# Side-chain swaps in a minibinder against galactoside O-acetyltransferase

The target was galactoside O-acetyltransferase, an enzyme that transfers acetyl groups from acetyl-CoA to galactosides; the chain used may represent only one domain.

Target sequence: MNILKRLLKMKGNTPTVVYTSGGFNGKLIGKPDQIGDFSVINYGGDVIIGKNVKIGYGVIIISASTITGTDSSKYIKNPVKIGDNVEIGSNATVLPGVTIGDNATVGAGAVVTEDVPPNSVVVGVPAKVVKWKNKSES

Starting binder, 69 residues: SEKEYIARQAEIIEELIRFHMPDASEEQIEKVKEGVRSGAKKITGTNDKGDTVEVTNSNGNYTIVFDKR

The predicted pose of the binder on its target:
Amino acid sequence: MNILKRLLKMKGNTPTVVYTSGGFNGKLIGKPDQIGDFSVINYGGDVIIGKNVKIGYGVIIISASTITGTDSSKYIKNPVKIGDNVEIGSNATVLPGVTIGDNATVGAGAVVTEDVPPNSVVVGVPAKVVKWKNKSES
Amino acid sequence: SEKEYIARQAEIIEELIRFHMPDASEEQIEKVKEGVRSGAKKITGTNDKGDTVEVTNSNGNYTIVFDKR
Repeated sequence: MNILKRLLKMKGNTPTVVYTSGGFNGKLIGKPDQIGDFSVINYGGDVIIGKNVKIGYGVIIISASTITGTDSSKYIKNPVKIGDNVEIGSNATVLPGVTIGDNATVGAGAVVTEDVPPNSVVVGVPAKVVKWKNKSES
Repeated sequence: SEKEYIARQAEIIEELIRFHMPDASEEQIEKVKEGVRSGAKKITGTNDKGDTVEVTNSNGNYTIVFDKR
């Protein structure tokens, strides 16, 4: 058996973009202007995408999932809302129920567990605001 | 309802095809949508450039994969 050949075959169709309902009755409204390979959008809990959104490589957006807890029948189904002019860095993860405000930037590798304010830059795990994009000072 | 859910998936898939495969014909898009409506477990589409879309339905779990040539 050739293990390398099997691994390459599994990867032969993986440099792709994946959208999944996750078996839930969700909506995908809007589309990004750019989305990099290896990215996945789980829209089972609703995903709403504004205008001028750029999504990097390997980004995972989750709006519905099974949670680990005391009740194995529990599901999380919470909308992910992405505002206008948002940039999401490569390898970032966005969890269910997060709203990313207009003009926000999510740094590469960030894990977004809570809402991201408009006009902010968040980084890290969990993602925290590290900068504000205030351009209207006059 | 299940019928409403399936119809929603067909519309989502159409919009995704138009975004990822803008050269897809209306005829190709309708064939994919009809496959979804009919409950097909796997539907593939290809444009003239060799880009592909693959739709799988595993017990109501839809997965849509776009692959560029």

The site centred on a target strand running from Thr14 to Thr20, the residues following it as far as Ile35, and nearby Tyr43. The starting binder paired its third strand with that target strand and laid its first helix alongside.

All structures and binding outcomes here were computed, and none was checked by experiment. Each mutant carried one swap and was compared with the reference, meaning the best design up to that point.

## 1. Binder position 69

Asparagine in place of Arg69, at the binder's C-terminus, increased predicted affinity. Neither side chain held a steady contact with the target, so the contacts left the gain unexplained. This mutant became the reference.

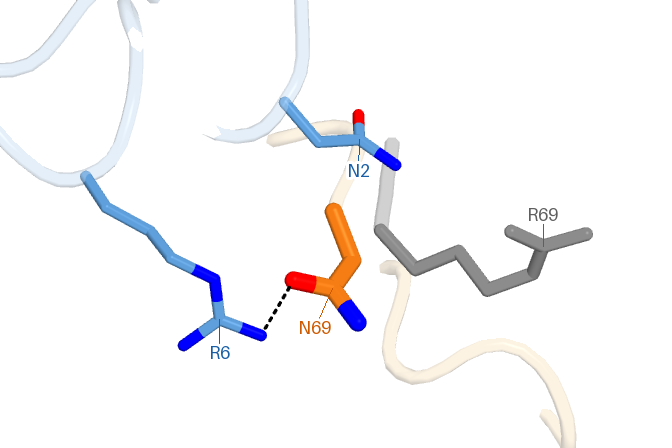
Asparagine in place of Arg69 near target Asn2 and Arg6, with the old side chain gray, the new one orange and target residues blue. Here and below, any dashes link polar atoms that lie close in one sampled model; some don't hold up in repeat predictions, and the text doesn't count them.

## 2. Binder position 12

Valine in place of Ile12, in the first helix, was predicted to be severely damaging. Isoleucine had packed against target Leu28 and Tyr43, whereas valine, a carbon shorter, reached only Leu28. The smaller side chain probably underfilled this hydrophobic patch, and Ile12 stayed.

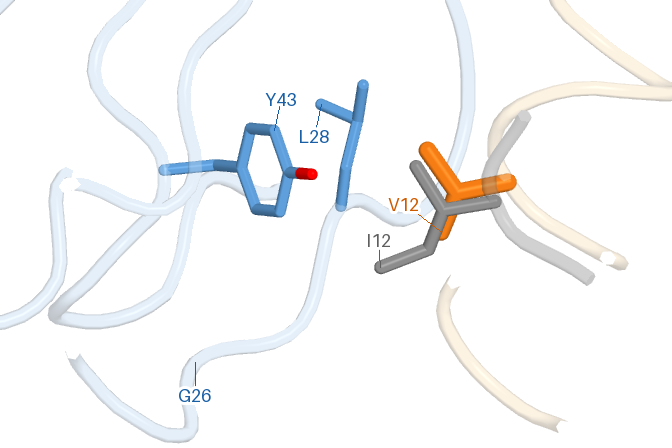
Valine in place of Ile12, with target Gly26, Leu28 and Tyr43.

## 3. Binder position 67

With phenylalanine in place of Asp67, in the third strand, the mutant outperformed the reference in silico. Aspartate had rested on target Thr16; the ring lay against Asn13, Thr14 and Pro15 instead. Binder Val65 lost touch with Thr16, but the backbones of binder Phe66 and Gly50 gained hydrogen bonds to Thr16 and Asn13, respectively. A nonpolar group seemed to suit this uncharged stretch and let the strands pair further. The swap was carried forward.

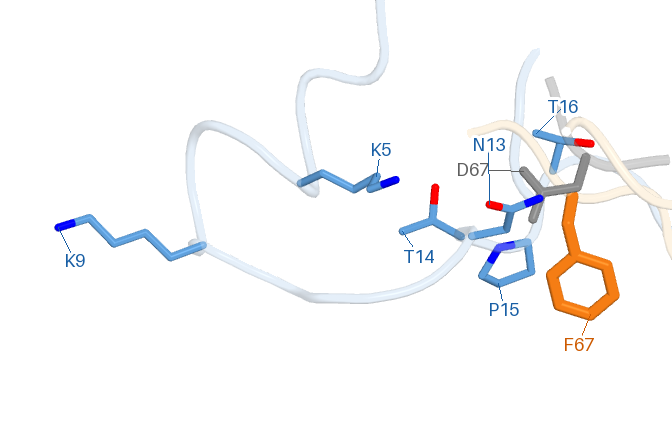
Phenylalanine in place of Asp67, with target Lys5, Lys9 and Asn13 to Thr16.

## 4. Binder position 67

Tryptophan in place of Phe67 gave what was expected to be a weaker binder. The indole kept target Asn13 and Pro15 but missed Thr14, and binder Asn69 lost a hydrogen bond it had by then formed with target Lys5. The larger ring may have fitted less snugly, and it was not adopted.

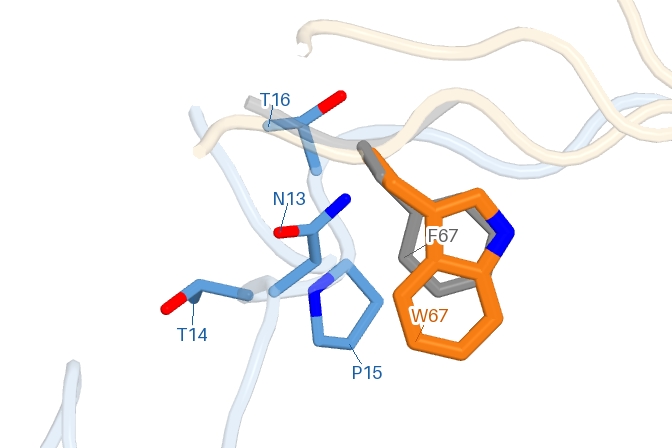
Tryptophan in place of Phe67, with target Asn13 to Thr16.

## 5. Binder position 67

Leucine in place of Phe67 was predicted to be tolerated, with no real gain or loss. It covered target Asn13, Thr14 and Pro15 just as phenylalanine had, suggesting that a hydrophobic group of moderate size mattered more than aromaticity. The reference kept phenylalanine.

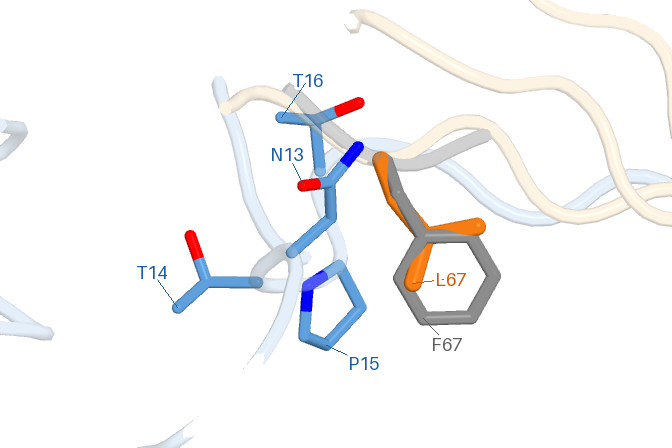
Leucine in place of Phe67, with target Asn13 to Thr16.

## 6. Binder position 62

Tryptophan in place of Tyr62, in the third strand, left predicted affinity about the same. Both residues bonded to target Thr20 and Ser21 through their main chain, which may be why the choice of ring mattered little. Elsewhere, binder Phe19 and Gly60 gained contacts while Tyr5, Arg8 and Ile12 each gave some up. Tyr62 was retained.

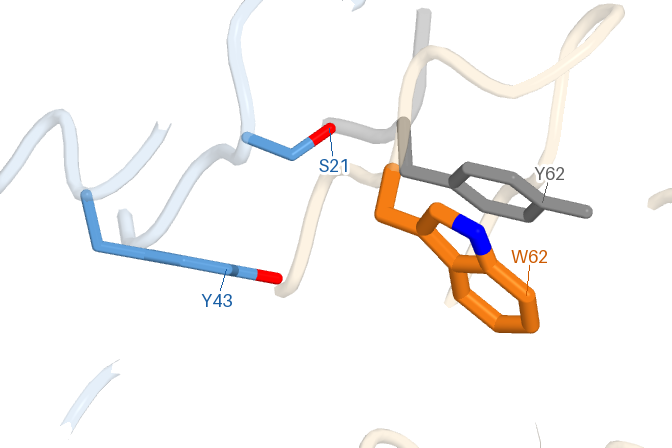
Tryptophan in place of Tyr62, with target Ser21 and Tyr43.

## 7. Binder position 66

Threonine in place of Phe66, also in the third strand, underperformed in silico. The backbone pairing with target Thr16 and Val17 survived, and the hydroxyl added hydrogen bonds to Thr16 and the Val17 backbone. The packing against target Tyr19 disappeared, however, and the new polar contacts apparently could not make up for it. Phe66 stayed.

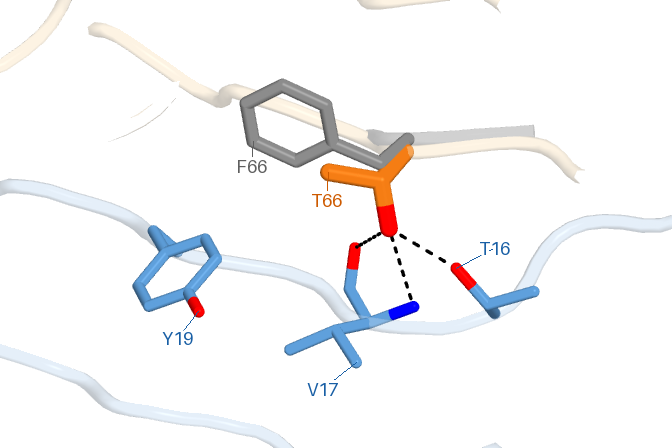
Threonine in place of Phe66, with target Thr16, Val17 and Tyr19.

## 8. Binder position 63

Proline in place of Thr63, within the third strand, cut predicted affinity sharply. Threonine had only grazed target Val18, Tyr19 and Thr20, and the mutant could not be placed reliably on the target. Proline lacks an amide hydrogen and restricts the backbone, so it plausibly distorted the pairing strand. It was discarded.

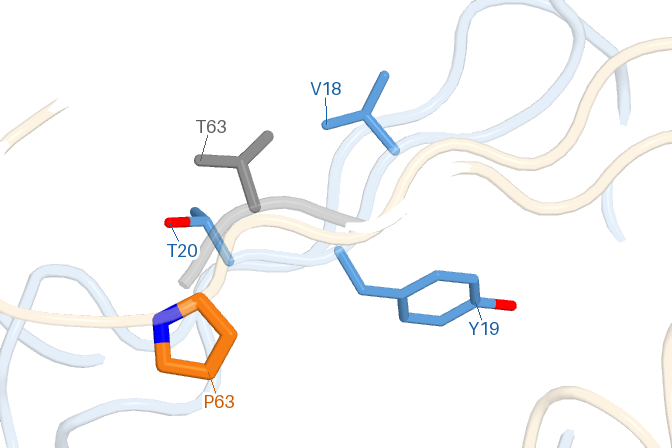
Proline in place of Thr63, laid onto the earlier design's pose, with target Val18, Tyr19 and Thr20.

## 9. Binder position 57

Tyrosine in place of Asn57, in the second strand, was predicted to be advantageous. Neither residue engaged the target steadily. Binder Tyr5 gained packing on target Ser21, and binder Asn61 gained a hydrogen bond to that serine while losing its packing on Gly23. The effect was presumably indirect, perhaps through the binder's own fold. This mutant took over as the reference.

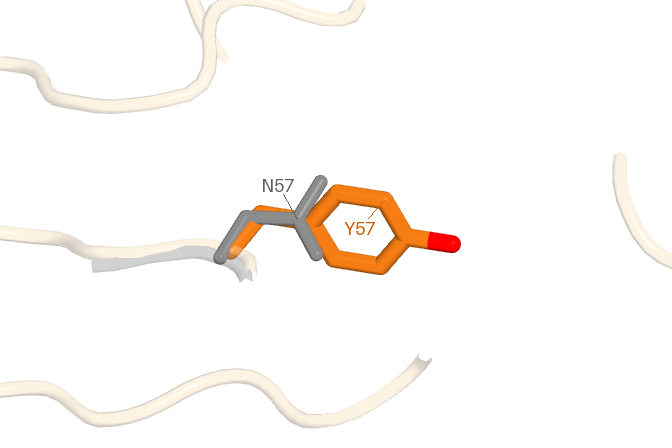
Tyrosine in place of Asn57, with no target residue close enough to be drawn.

## 10. Binder position 8

Glutamate in place of Arg8, in the first helix, was expected to make a far weaker binder. Arginine had hydrogen-bonded to target Asn25 and packed on both Asn25 and Lys27, despite sharing the lysine's charge. Glutamate formed a salt bridge with Lys27 but abandoned Asn25. Although some contacts appeared elsewhere, binder Tyr5 also lost its packing on target Ser21 and Phe24. Arginine's reach seemed worth more than charge pairing, and it was kept.

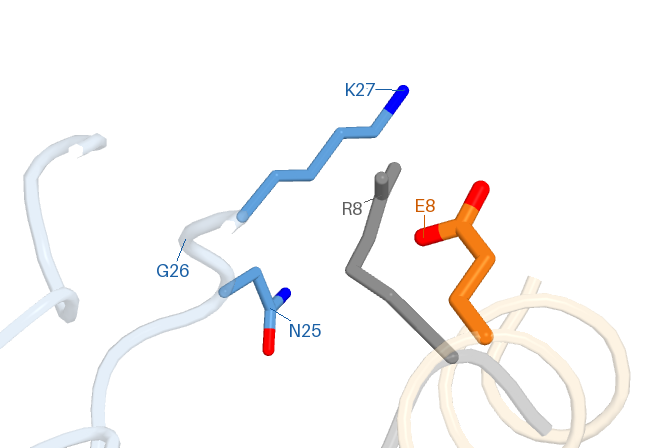
Glutamate in place of Arg8, with target Asn25, Gly26 and Lys27.

## 11. Binder position 67

Predicted affinity fell steeply with glutamate in place of Phe67. The side chain still lay on target Asn13, Thr14 and Pro15, but binder Lys68 lost its hold on target Asn2. A carboxylate is costly to strip of water, and this patch probably offered little in return. The reference stood.

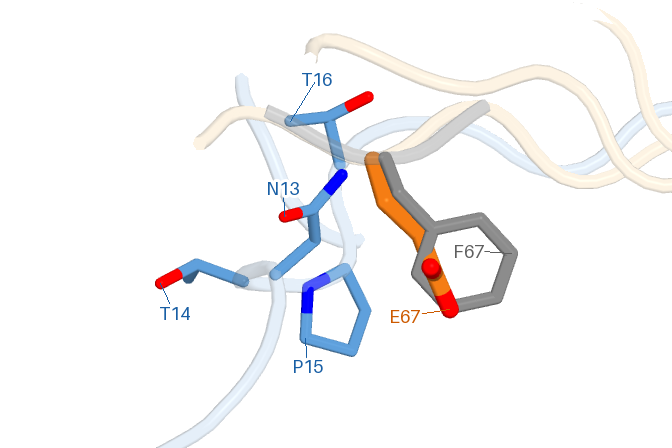
Glutamate in place of Phe67, with target Asn13 to Thr16.

## 12. Binder position 68

Phenylalanine in place of Lys68, at the end of the third strand, underperformed by a wide margin in silico. Lysine had formed a salt bridge with target Asp37, packed on Asn2 and Thr16, and made backbone hydrogen bonds to Asn2 and Thr14. Phenylalanine packed on Thr16 and Val17 and paired its backbone with Pro15, while binder Phe66 lost its bonds to Thr16. Losing the charge pair and disturbing the strand pairing may both have contributed. Lys68 remained.

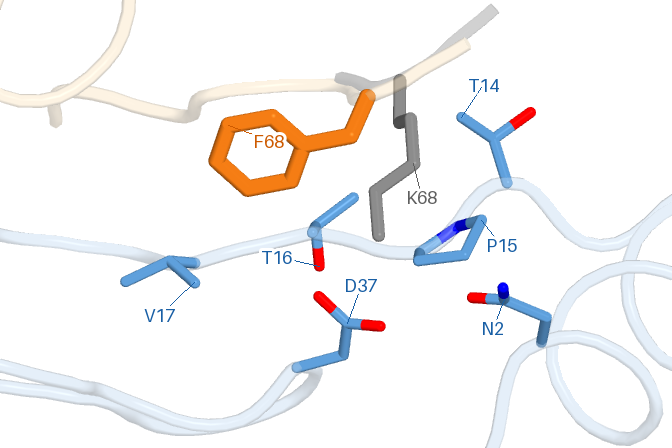
Phenylalanine in place of Lys68, with target Asn2, Thr14 to Val17 and Asp37.

## 13. Binder position 12

Valine in place of Ile12, now on the updated reference, decreased predicted affinity, though less drastically than before. This time it touched both target Leu28 and Tyr43, but binder Tyr5 and Gln9 lost their packing on target Ser21 and Tyr43, respectively. In both backgrounds, isoleucine's extra carbon seemed to help seat the helix, and it stayed.

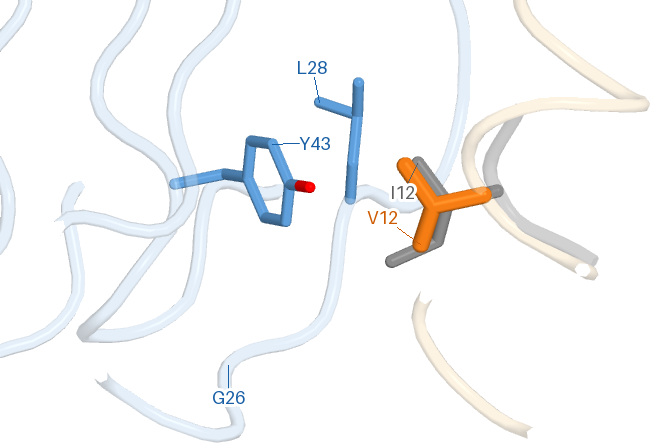
Valine in place of Ile12 in the later background, with target Gly26, Leu28 and Tyr43.

## 14. Binder position 19

Lysine in place of Phe19, late in the first helix, was predicted to be highly damaging. The ring had covered target Lys31, Pro32 and Ile35. Lysine kept the Lys31 contact and hydrogen-bonded to the Pro32 backbone, but no longer packed on Pro32 or Ile35. Trading nonpolar contact for a positive charge beside another lysine was the likely cost. The swap was dropped.

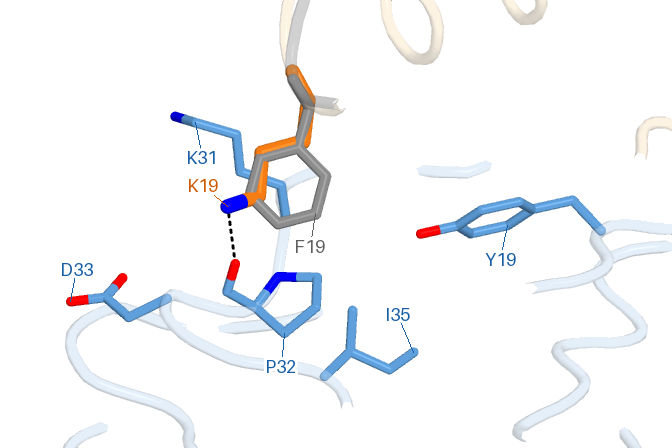
Lysine in place of Phe19, with target Tyr19, Lys31, Pro32, Asp33 and Ile35.

## 15. Binder position 67

Aspartate in place of Phe67, a return to the starting residue, gave a much weaker binder by prediction. It formed salt bridges with target Lys5 and Lys9 and rested on Thr16, leaving Asn13, Thr14 and Pro15 behind. Binder Tyr5, Arg8 and Lys68 also lost contacts. The salt bridges apparently could not replace the hydrophobic packing, and Phe67 was retained.

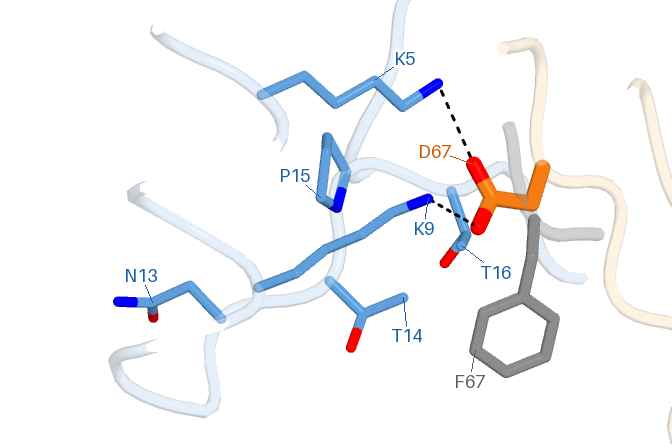
Aspartate in place of Phe67, with target Lys5, Lys9 and Asn13 to Thr16.

## 16. Binder position 12

With tryptophan in place of Ile12, predicted affinity dropped heavily. The indole lay against target Gly26 and Lys27 rather than Leu28 and Tyr43, and binder Tyr5 came away from target Ser21 and Phe24. Together with the valine mutants, this suggested a space closely matched to isoleucine. The reference was unchanged.

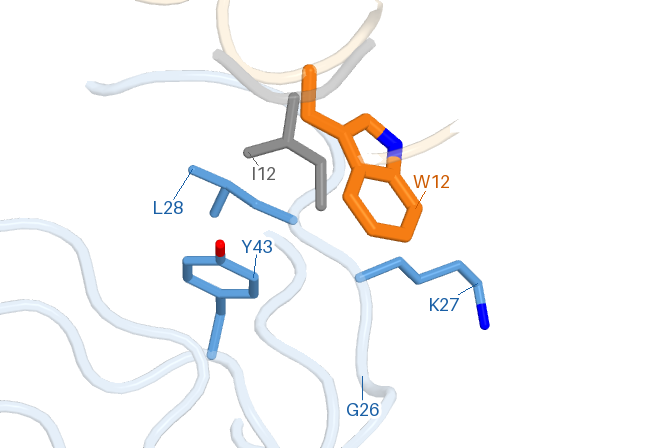
Tryptophan in place of Ile12, with target Gly26, Lys27, Leu28 and Tyr43.

## 17. Binder position 9

Methionine in place of Gln9, in the first helix, badly underperformed in silico. Glutamine had both packed on target Tyr43 and hydrogen-bonded to it, whereas methionine hardly reached it. Binder Tyr5 and Tyr62 each lost a contact with target Ser21, and Arg8 its packing on Lys27. The amide probably helped position the helix, and Gln9 was kept.

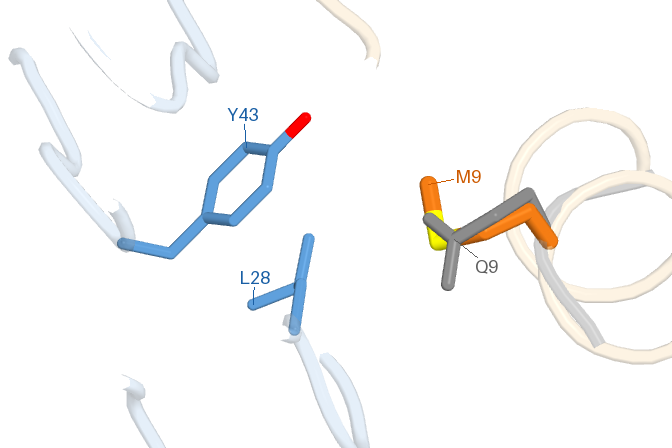
Methionine in place of Gln9, with the old binder laid onto the new pose, near target Leu28 and Tyr43.

## 18. Binder position 67

Arginine in place of Phe67 lowered predicted affinity. It still packed along target Asn13, Thr14 and Pro15, but binder Lys68 and Asn69 let go of target Asn2 and Lys5, respectively. Charge of either sign seemed unwelcome here, although arginine cost less than the acidic residues had. It was not carried forward.

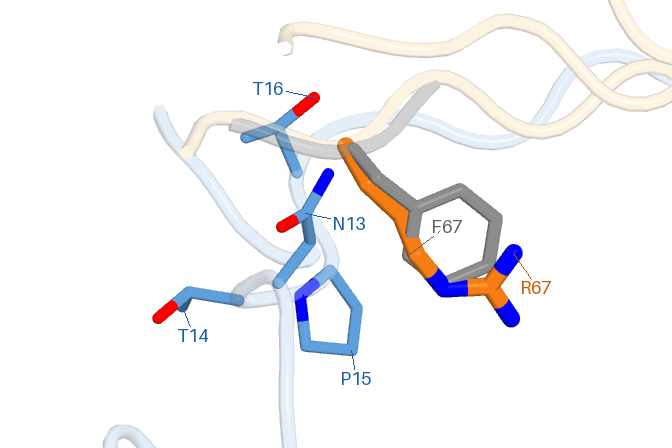
Arginine in place of Phe67, with target Asn13 to Thr16.

## 19. Binder position 68

Tyrosine in place of Lys68 was predicted to be very damaging. Only the packing on target Thr16 remained: the Asp37 salt bridge and the contacts with Asn2 and Thr14 were gone, as was the bond from binder Asn69 to target Lys5. Like phenylalanine, tyrosine seemed unable to anchor the strand's end without a positive charge. Lys68 stayed.

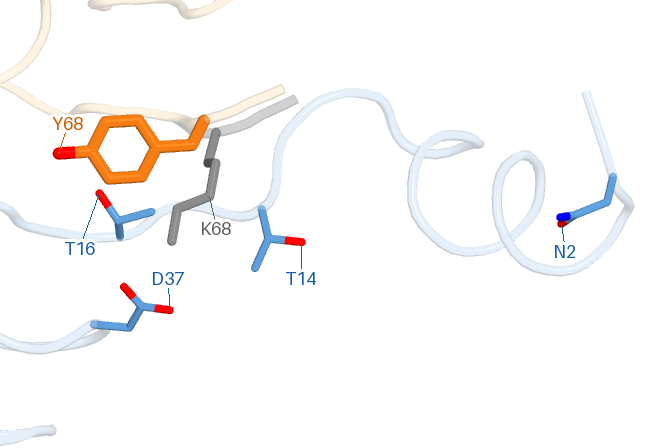
Tyrosine in place of Lys68, with target Asn2, Thr14, Thr16 and Asp37.

## The resulting design

The best design overall was mutant 9, which combined asparagine in place of Arg69, phenylalanine in place of Asp67 and tyrosine in place of Asn57. It far outperformed the starting binder in silico, and its interface was modelled with confidence.

Final sequence: SEKEYIARQAEIIEELIRFHMPDASEEQIEKVKEGVRSGAKKITGTNDKGDTVEVTYSNGNYTIVFFKN

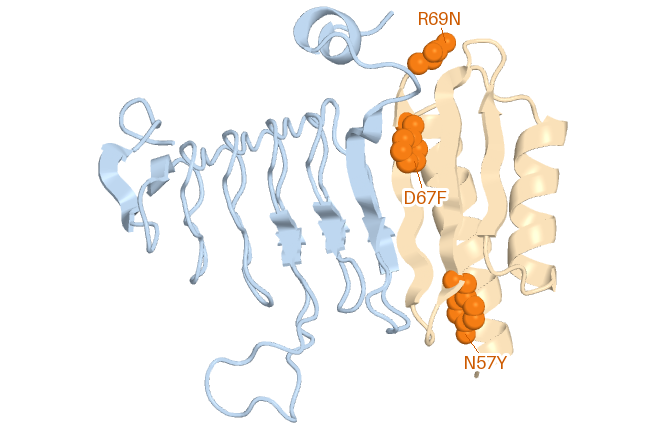
The final complex, with the target pale blue, the binder pale orange and the side chains that differ from the start as orange spheres.

## What this target wants from a binder

The predictions favored an unbroken binder strand, from position 62 to 68, paired along target Thr14 to Ser21. Its preferred side chains were phenylalanine at 66 against target Tyr19, phenylalanine or leucine at 67 over Asn13 to Pro15, and lysine at 68 for Asp37. Position 62 accepted tyrosine or tryptophan. Asparagine at 69, which in the final model bonded to target Asn2 and Lys5, was also favored, as was tyrosine at 57, away from the interface.

On the binder's helix, the predictions favored long, hydrogen-bonding Arg8 for target Asn25, the Gln9 amide for Tyr43, isoleucine at 12 against Leu28 and Tyr43, and nonpolar Phe19 over Pro32 and Ile35. Binder Tyr5, Leu16, His20, Asn61, Ile64 and Val65 also contributed contacts but were never varied.

The models argued against proline within the pairing strand, charge or excess bulk at 67, aromatic rings at 68, and shrinking or enlarging Ile12. They also disfavored giving up established packing for a new hydrogen bond or salt bridge, a trade that lowered predicted affinity at binder positions 8, 19, 66 and 67.